The starting design was a 123-residue nanobody docked against a DUF4248 domain-containing protein from Bacteroidaceae. Everything said here about binding comes from computed structures and outcomes, not from measurement.

Target sequence: MKTEKEEAEEEPFVIRPYLKSELAHKYNPHLPLIYAMQKLRGWIRNNKELYDAMYSGGEGKNDHAYSSRQVRLIVKFLDEP

Starting nanobody: QVQLQESGGGLVQAGSSLRLACAATGSTLSNYHMGWYRQAPGKQRGMVAIIISDGDTYYADSVKGRFTISRDNAKNTVYLQMNSLKPEDTATYYCHAQDNGGGRRGGGYKSYWGQGTQVTVSS

This is the structural model for those sequences.
């Protein structure tokens, strides 16, 4: 009988800070990391209101991590990875 | 296709309030992320306030605590309440709508701009 043990192996996505590389990998786990990062960055930039909202606070464009606030925004626009 | 019409601009004294409205036709706004942007002469168009489809709001630092964006889905209208206006708020204000359903990965996003409404704040 397939039970709660196998379902528990699926990890839910958690809203928390992520390295940009870490989140990019979650969105495109089968791409080499540089391409995964380029793809996520492109999805964000093509989404004007997402991009503008992500940088309406104190977060910097050159930070190497997304804040929890930014991650929440990303999943609202792009769905969970 | 969405068409956006701004209204509520005008000439006011510093410290006054104005309420801008952005009425939409051609589609319902409930599935759209909406925003107000402004452009002063010689400046680039900049974000003022955003309200996303689930109701969360985001503001530029220069307007936090003074401006409030809100949505009335029954009237298919987005508002910008502007309090404690300053001369530096003088600009053309534009309404922007972005397709929520087209926000999936890989593009296909559609966005729409209104024609703008002028706000002038005198000292």
């Amino acid at each position: 009988m397939k039970t709660e043990k196998e379902e528990a192996e699926e990890e839910p996505f958690v809203i928390r800070p992520y390295l940009k590389s870490e989140l990019a990998h979650k969105y495109n786990p089968h791409l080499p990391l540089i391409y995964a990062m380029q793809k996520l960055r492109g999805w964000i930039r093509n989404n004007k209101e997402l991009y503008d909202a992500m940088y309406s606070g104190g977060e910097g464009k050159n930070d190497h991590a997304y804040s929890s606030r930014q991650v929440r925004l990303i999943v609202k626009f792009l769905d969970e990875p | 296709q969405v068409q956006l019409q701004e209204s509520g601009g005008g000439l006011v004294q510093a410290g006054s309030s104005l309420r801008l409205a952005c009425a939409a036709t051609g589609s319902t706004l409930s599935n759209y992320h909406m925003g107000w942007y402004r452009q002063a002469p010689g400046k680039q168009r900049g974000m003022v306030a955003i309200i996303i489809s689930d109701g969360d709001t985001y503001y530029a630092d220069s307007v936090k605590g003074r401006f409030t964006i809100s949505r009335d889905n029954a009237k298919n209208t987005v508002y910008l309440q502007m309090n404690s206006l300053k001369p530096e708020d003088t600009a053309t204000y534009y309404c922007h709508a972005q397709d929520n359903g087209g926000g999936r990965r890989g593009g296909g996003y559609k966005s729409y701009w209104g024609q703008g409404t002028q706000v002038t704040v005198s000292s």

Residues are numbered sequentially along each chain, not by an antibody scheme. The nanobody lay across a mostly helical surface. Its CDR1 residue H33 and CDR2 residue I52 rested on target F77, while D54 and D56 formed salt bridges with target K76. In CDR3, H96 and Q98 held the target's N47 to E49 stretch, and R105 reached target Y27 and W43. Framework residues Y37, M47 and W113 added contacts around target K48, D52 and S56. Each variant was made from the running best and compared with it.

The binder edit I52D, in CDR2, was predicted to stabilize the complex greatly. The isoleucine had packed against target F77, whereas the aspartate formed a salt bridge with target K76. Pairing with that positive charge was apparently worth more than the hydrophobic contact. This variant became the running best.

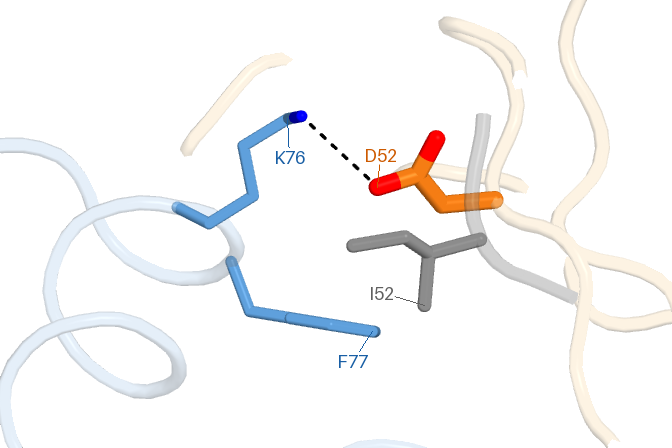
I52D beside target K76 and F77, with the old side chain in gray, the new one in orange and target residues in blue. Throughout, dashed lines are the polar contacts of just the one model drawn; the description keeps to bonds found in a majority of the models.

H96Y and Q98L, made together in CDR3, were strongly disfavored by the calculation. Binder H96 had hydrogen-bonded to target E49, and Q98 to target N47 and the backbone of K48 and E49. The variant could not be placed reliably. Tyrosine is bulkier than histidine and a leucine side chain cannot hydrogen-bond, so either might have upset this polar patch.

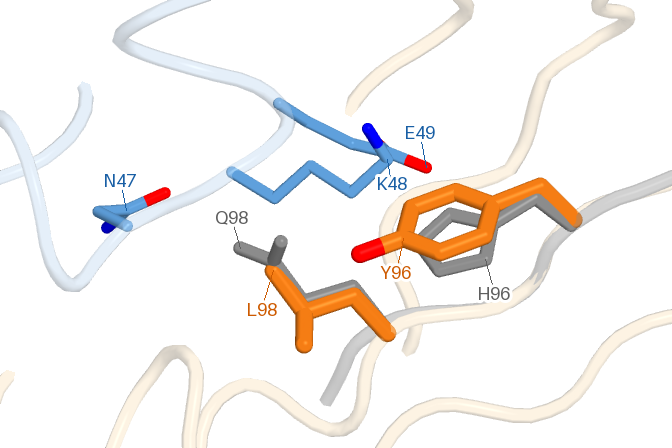
H96Y and Q98L laid onto the earlier pose, near target N47, K48 and E49.

Q98N was predicted to bind far worse. Asparagine keeps the amide but is one carbon shorter, and no dependable binding arrangement emerged. It may have been unable to reproduce the glutamine's hydrogen bonds to target N47, K48 and E49 in this setting.

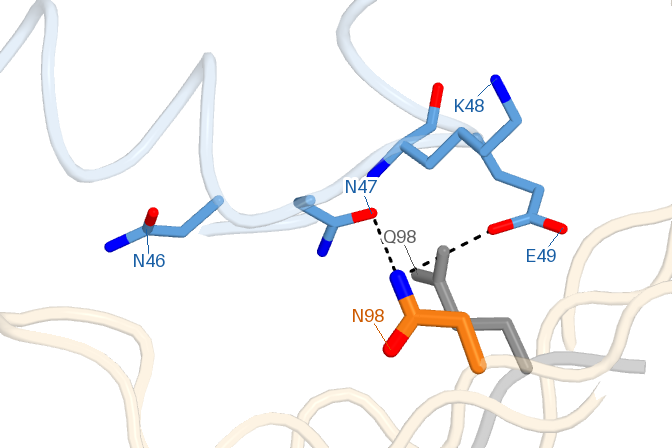
Q98N with target N46, N47, K48 and E49.

With D54W in CDR2, the modelled interaction got weaker. The tryptophan lay against target K76 and F77, but the aspartate's salt bridge to K76 was gone. Despite a few contacts gained elsewhere, the added packing seemingly did not repay that loss, and the edit was set aside.

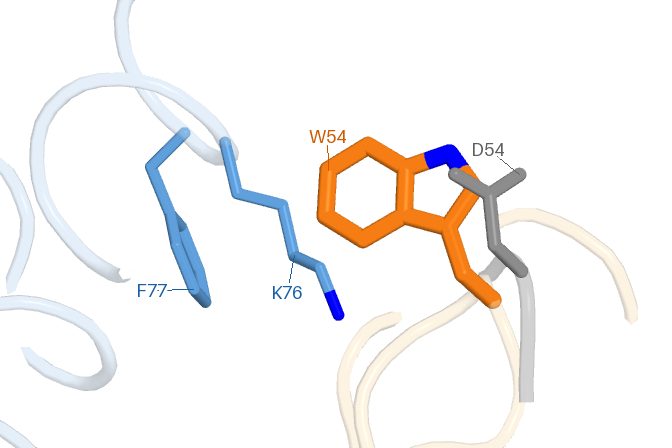
D54W next to target K76 and F77.

G103M, in CDR3, was expected to give a much weaker binder. The glycine had only grazed target F77, L78 and D79, and with methionine the docking became uncertain. Glycine permits backbone angles that other residues resist, so the loop may have needed that freedom, or lacked room for a side chain.

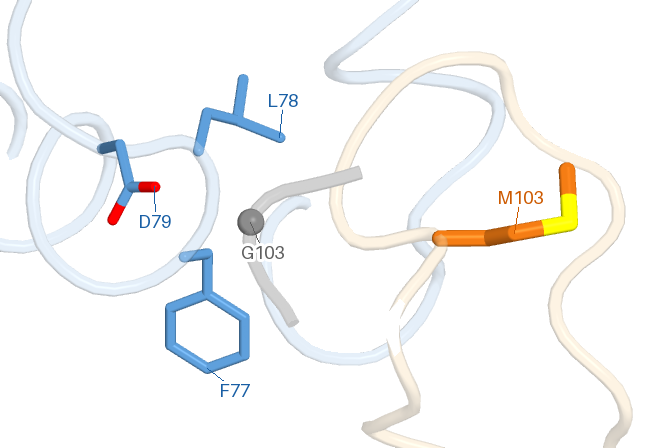
G103M superimposed on the earlier pose, by target F77, L78 and D79.

Combining I50V in CDR2 with R105P in CDR3 was predicted to destabilize the complex severely. Binder I50 had packed on target E49, while R105 lay against target Y27, W43 and L78 and hydrogen-bonded to the backbone of L78 and E80. No trustworthy pose remained. Valine offers less packing surface and proline constrains a loop, but their effects could not be separated.

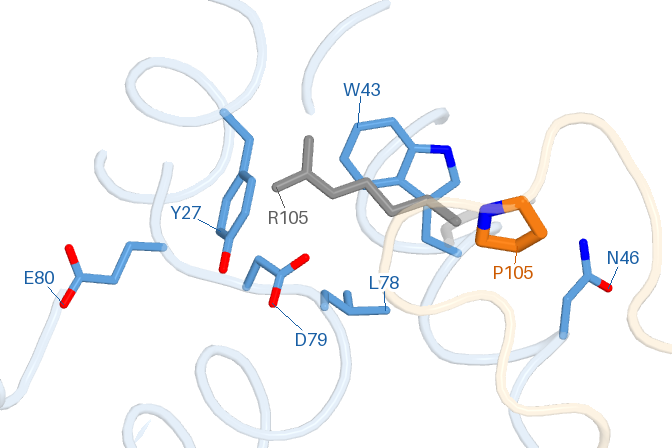
R105P among target Y27, W43, N46, L78, D79 and E80.

The calculation heavily disfavored G103F. As with methionine, the glycine's light contact with target F77 to D79 gave way to an ill-defined complex. Two large hydrophobic replacements with the same result suggested that this position has little tolerance for bulk.

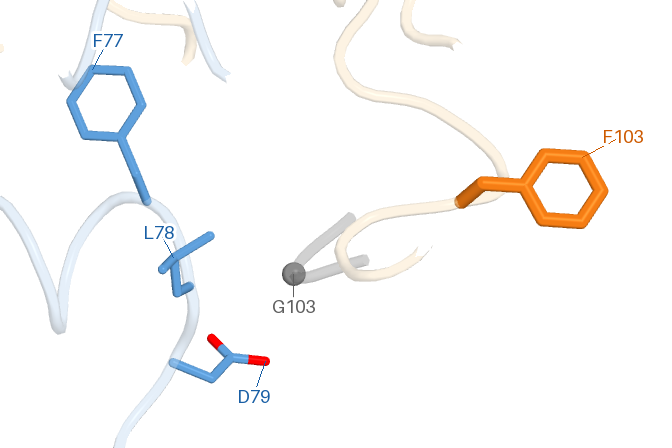
G103F overlaid on the earlier pose, near target F77, L78 and D79.

H33W in CDR1, together with D54W, was predicted to bind better. Binder H33 had touched only target F77, but the larger indole ring spread across E49, L50, L73, K76 and F77, a largely hydrophobic surface. Binder W54 packed on target K76 in place of the salt bridge. Because D54W alone had been unfavorable, H33W was the likely source of the gain, although it was never tried alone. Both edits entered the running best.

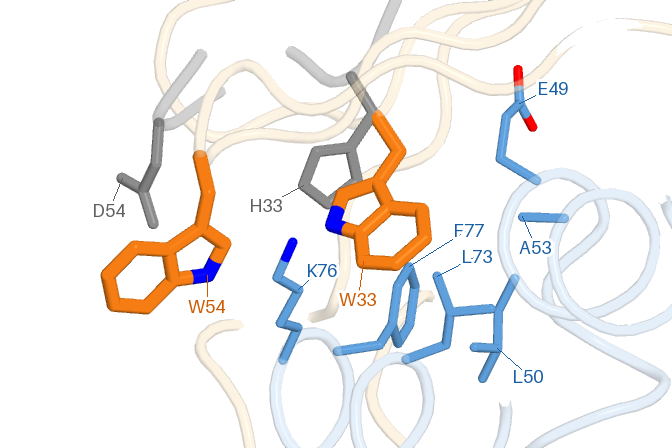
H33W and D54W with target E49, L50, A53, L73, K76 and F77.

The modelled interaction became far weaker with I50P. The binder's isoleucine had by then been packing on target E49, D52 and A53, and the proline variant had no convincing placement. Proline lacks a backbone NH and fits poorly in a beta strand, so it may have distorted the base of CDR2 as well as removing packing.

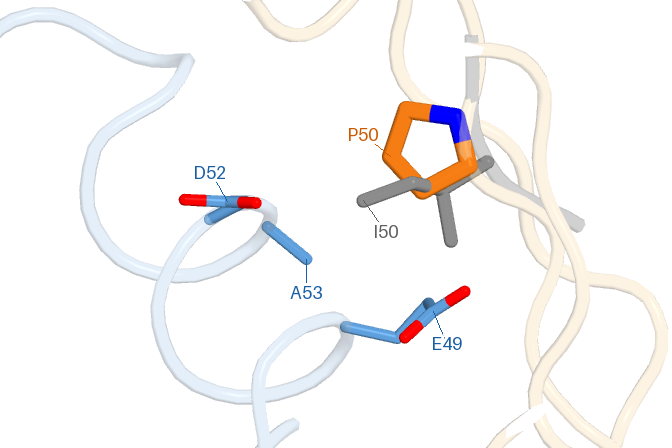
I50P mapped onto the earlier pose, facing target E49, D52 and A53.

Q98T was favored by the calculation. The glutamine had hydrogen-bonded to target N47 and the K48 backbone and packed on N47, E49 and F77. Threonine still packed on N47 and formed a hydrogen bond with E49, while binder W33 gained contact with target N47. A compact hydroxyl side chain may have suited the acidic partner and left the tryptophan more room. The edit was carried forward.

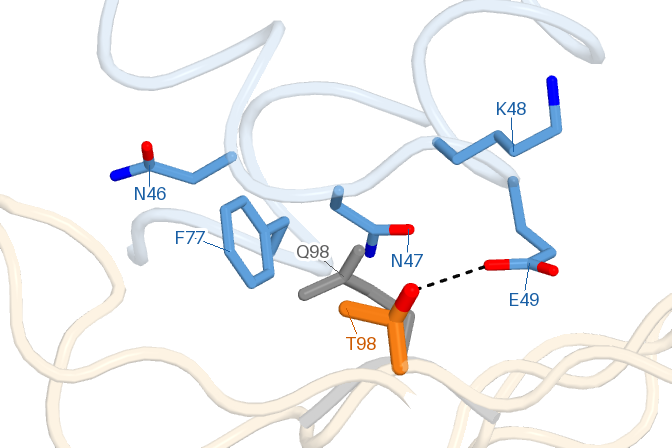
Q98T amid target N46, N47, K48, E49 and F77.

M34F, in CDR1, was expected to make a weaker binder. Both side chains had only marginal contact with target E49, so the contacts did not explain the decline. This position usually points into a nanobody's core, where a rigid ring might fit less well.

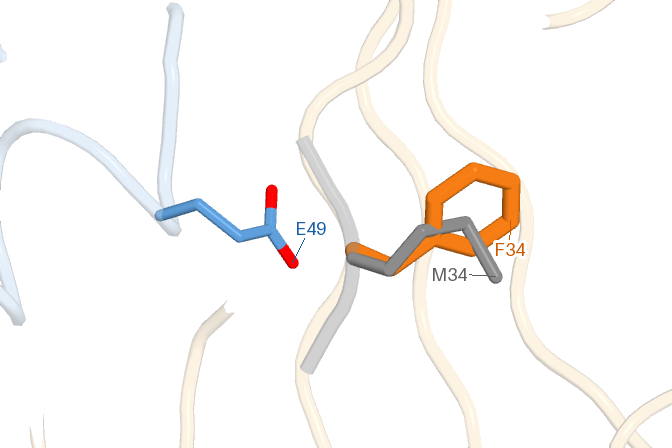
M34F near target E49.

K110S, in CDR3, left predicted binding essentially unchanged. Neither lysine nor serine touched the target consistently, so the lost charge probably mattered little. The running best kept its lysine.

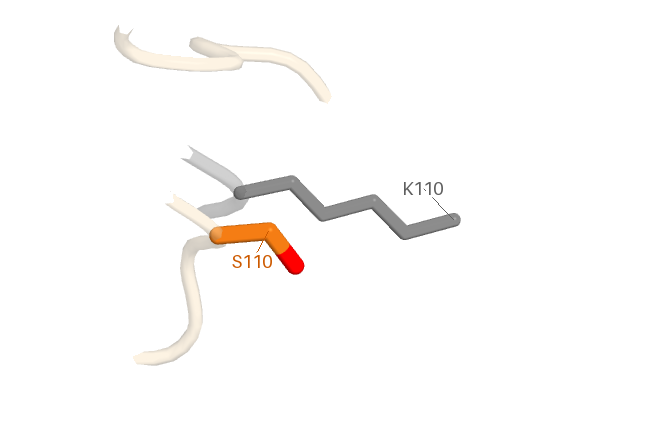
K110S, with no target residue close enough to be drawn.

Y32I in CDR1, paired with T98N, made no appreciable difference to the modelled interaction. Binder position 32 had no lasting target contact either way. Asparagine gave up the threonine's hydrogen bond to target E49 and merely brushed N46 to E49. Its tolerance here, unlike in Q98N, suggested that position 98 depended on its surroundings, which now included W33, W54 and I32. Neither edit was kept.

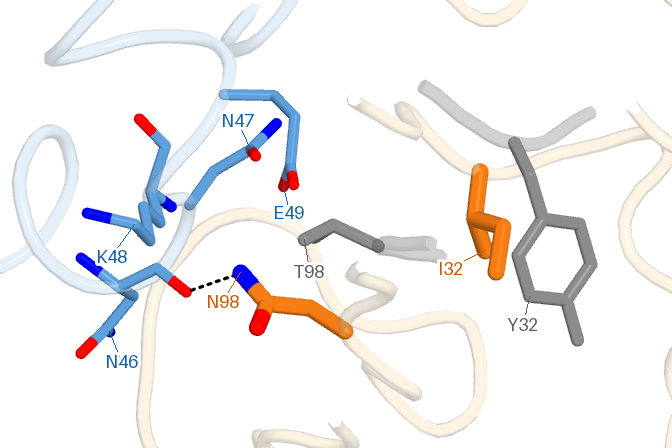
T98N and Y32I, with target N46, N47, K48 and E49.

D56K in CDR2 with R105F in CDR3 was predicted to bind much worse. Binder D56 had formed a salt bridge with target K76, and R105 had engaged target Y27, W43, L78 and E80. The variant found no reliable position. Placing a lysine opposite K76 plausibly caused repulsion, though the phenylalanine could also have contributed.

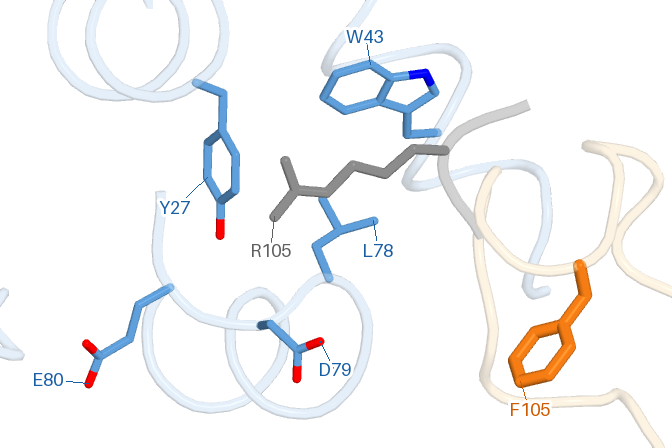
R105F laid onto the earlier pose, beside target Y27, W43, L78, D79 and E80.

The calculation rated R105S about level with the running best. Serine kept none of the arginine's steady contacts, but neighboring binder R104 left target F77 and D79 to pack on Y27 and W43 and hydrogen-bond to the L78 backbone. One arginine apparently stood in for the other, which cautions against blaming the earlier paired edits on the loss of R105 alone. R105 was retained.

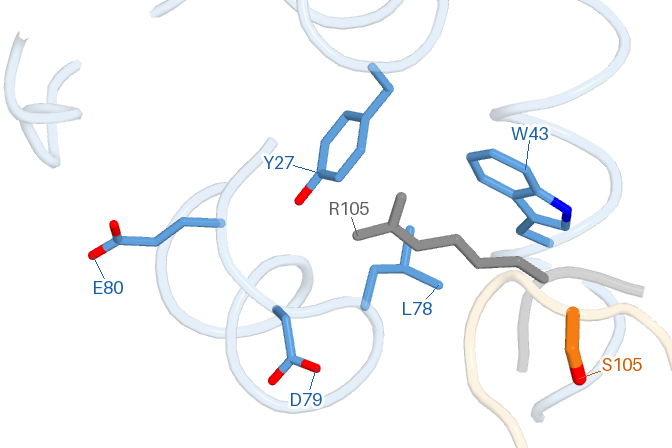
R105S with target Y27, W43, L78, D79 and E80.

Y58D, in CDR2, was predicted to destabilize the complex sharply. The tyrosine had packed on target A53 and L73 and hydrogen-bonded to K76, and its replacement left the binding mode unresolved. A short, charged aspartate probably could not cover that nonpolar surface, however attractive a nearby lysine might seem.

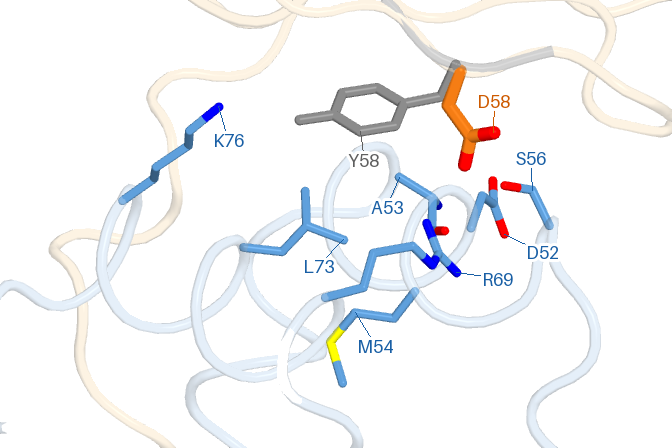
Y58D superimposed on the earlier pose, with target D52, A53, M54, S56, R69, L73 and K76.

The overall best design carried H33W, I52D, D54W and Q98T. It was predicted to bind far better than the starting nanobody, with moderate confidence in the modelled interface.

Final nanobody: QVQLQESGGGLVQAGSSLRLACAATGSTLSNYWMGWYRQAPGKQRGMVAIIDSWGDTYYADSVKGRFTISRDNAKNTVYLQMNSLKPEDTATYYCHATDNGGGRRGGGYKSYWGQGTQVTVSS

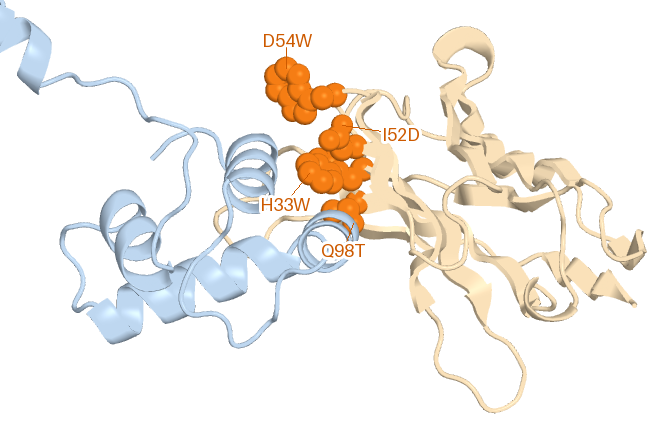
The final complex, with the target in pale blue, the binder in pale orange and the changed side chains as orange spheres.

Against this target, the predictions favor acidic side chains at binder positions 52 and 56, facing target K76. They favor a broad aromatic at binder 33 over target L50, L73 and F77, supported by Y58 and I50 on the neighboring helical surface. Tryptophan at binder 54 was favored only in company with W33. Target E49 is best served by hydrogen-bonding partners, here binder H96 and T98, and the site by target Y27 and W43 drew an arginine from binder position 105 or 104. The framework contacts of binder Y37, M47 and W113 persisted but were never tested.

The predictions argue against bulk at binder 103, proline at 50, phenylalanine at 34 and aspartate at 58. With less certainty, since those edits came in pairs, they also discourage a positive charge at binder 56, proline or phenylalanine at 105, and tyrosine at 96 with leucine at 98.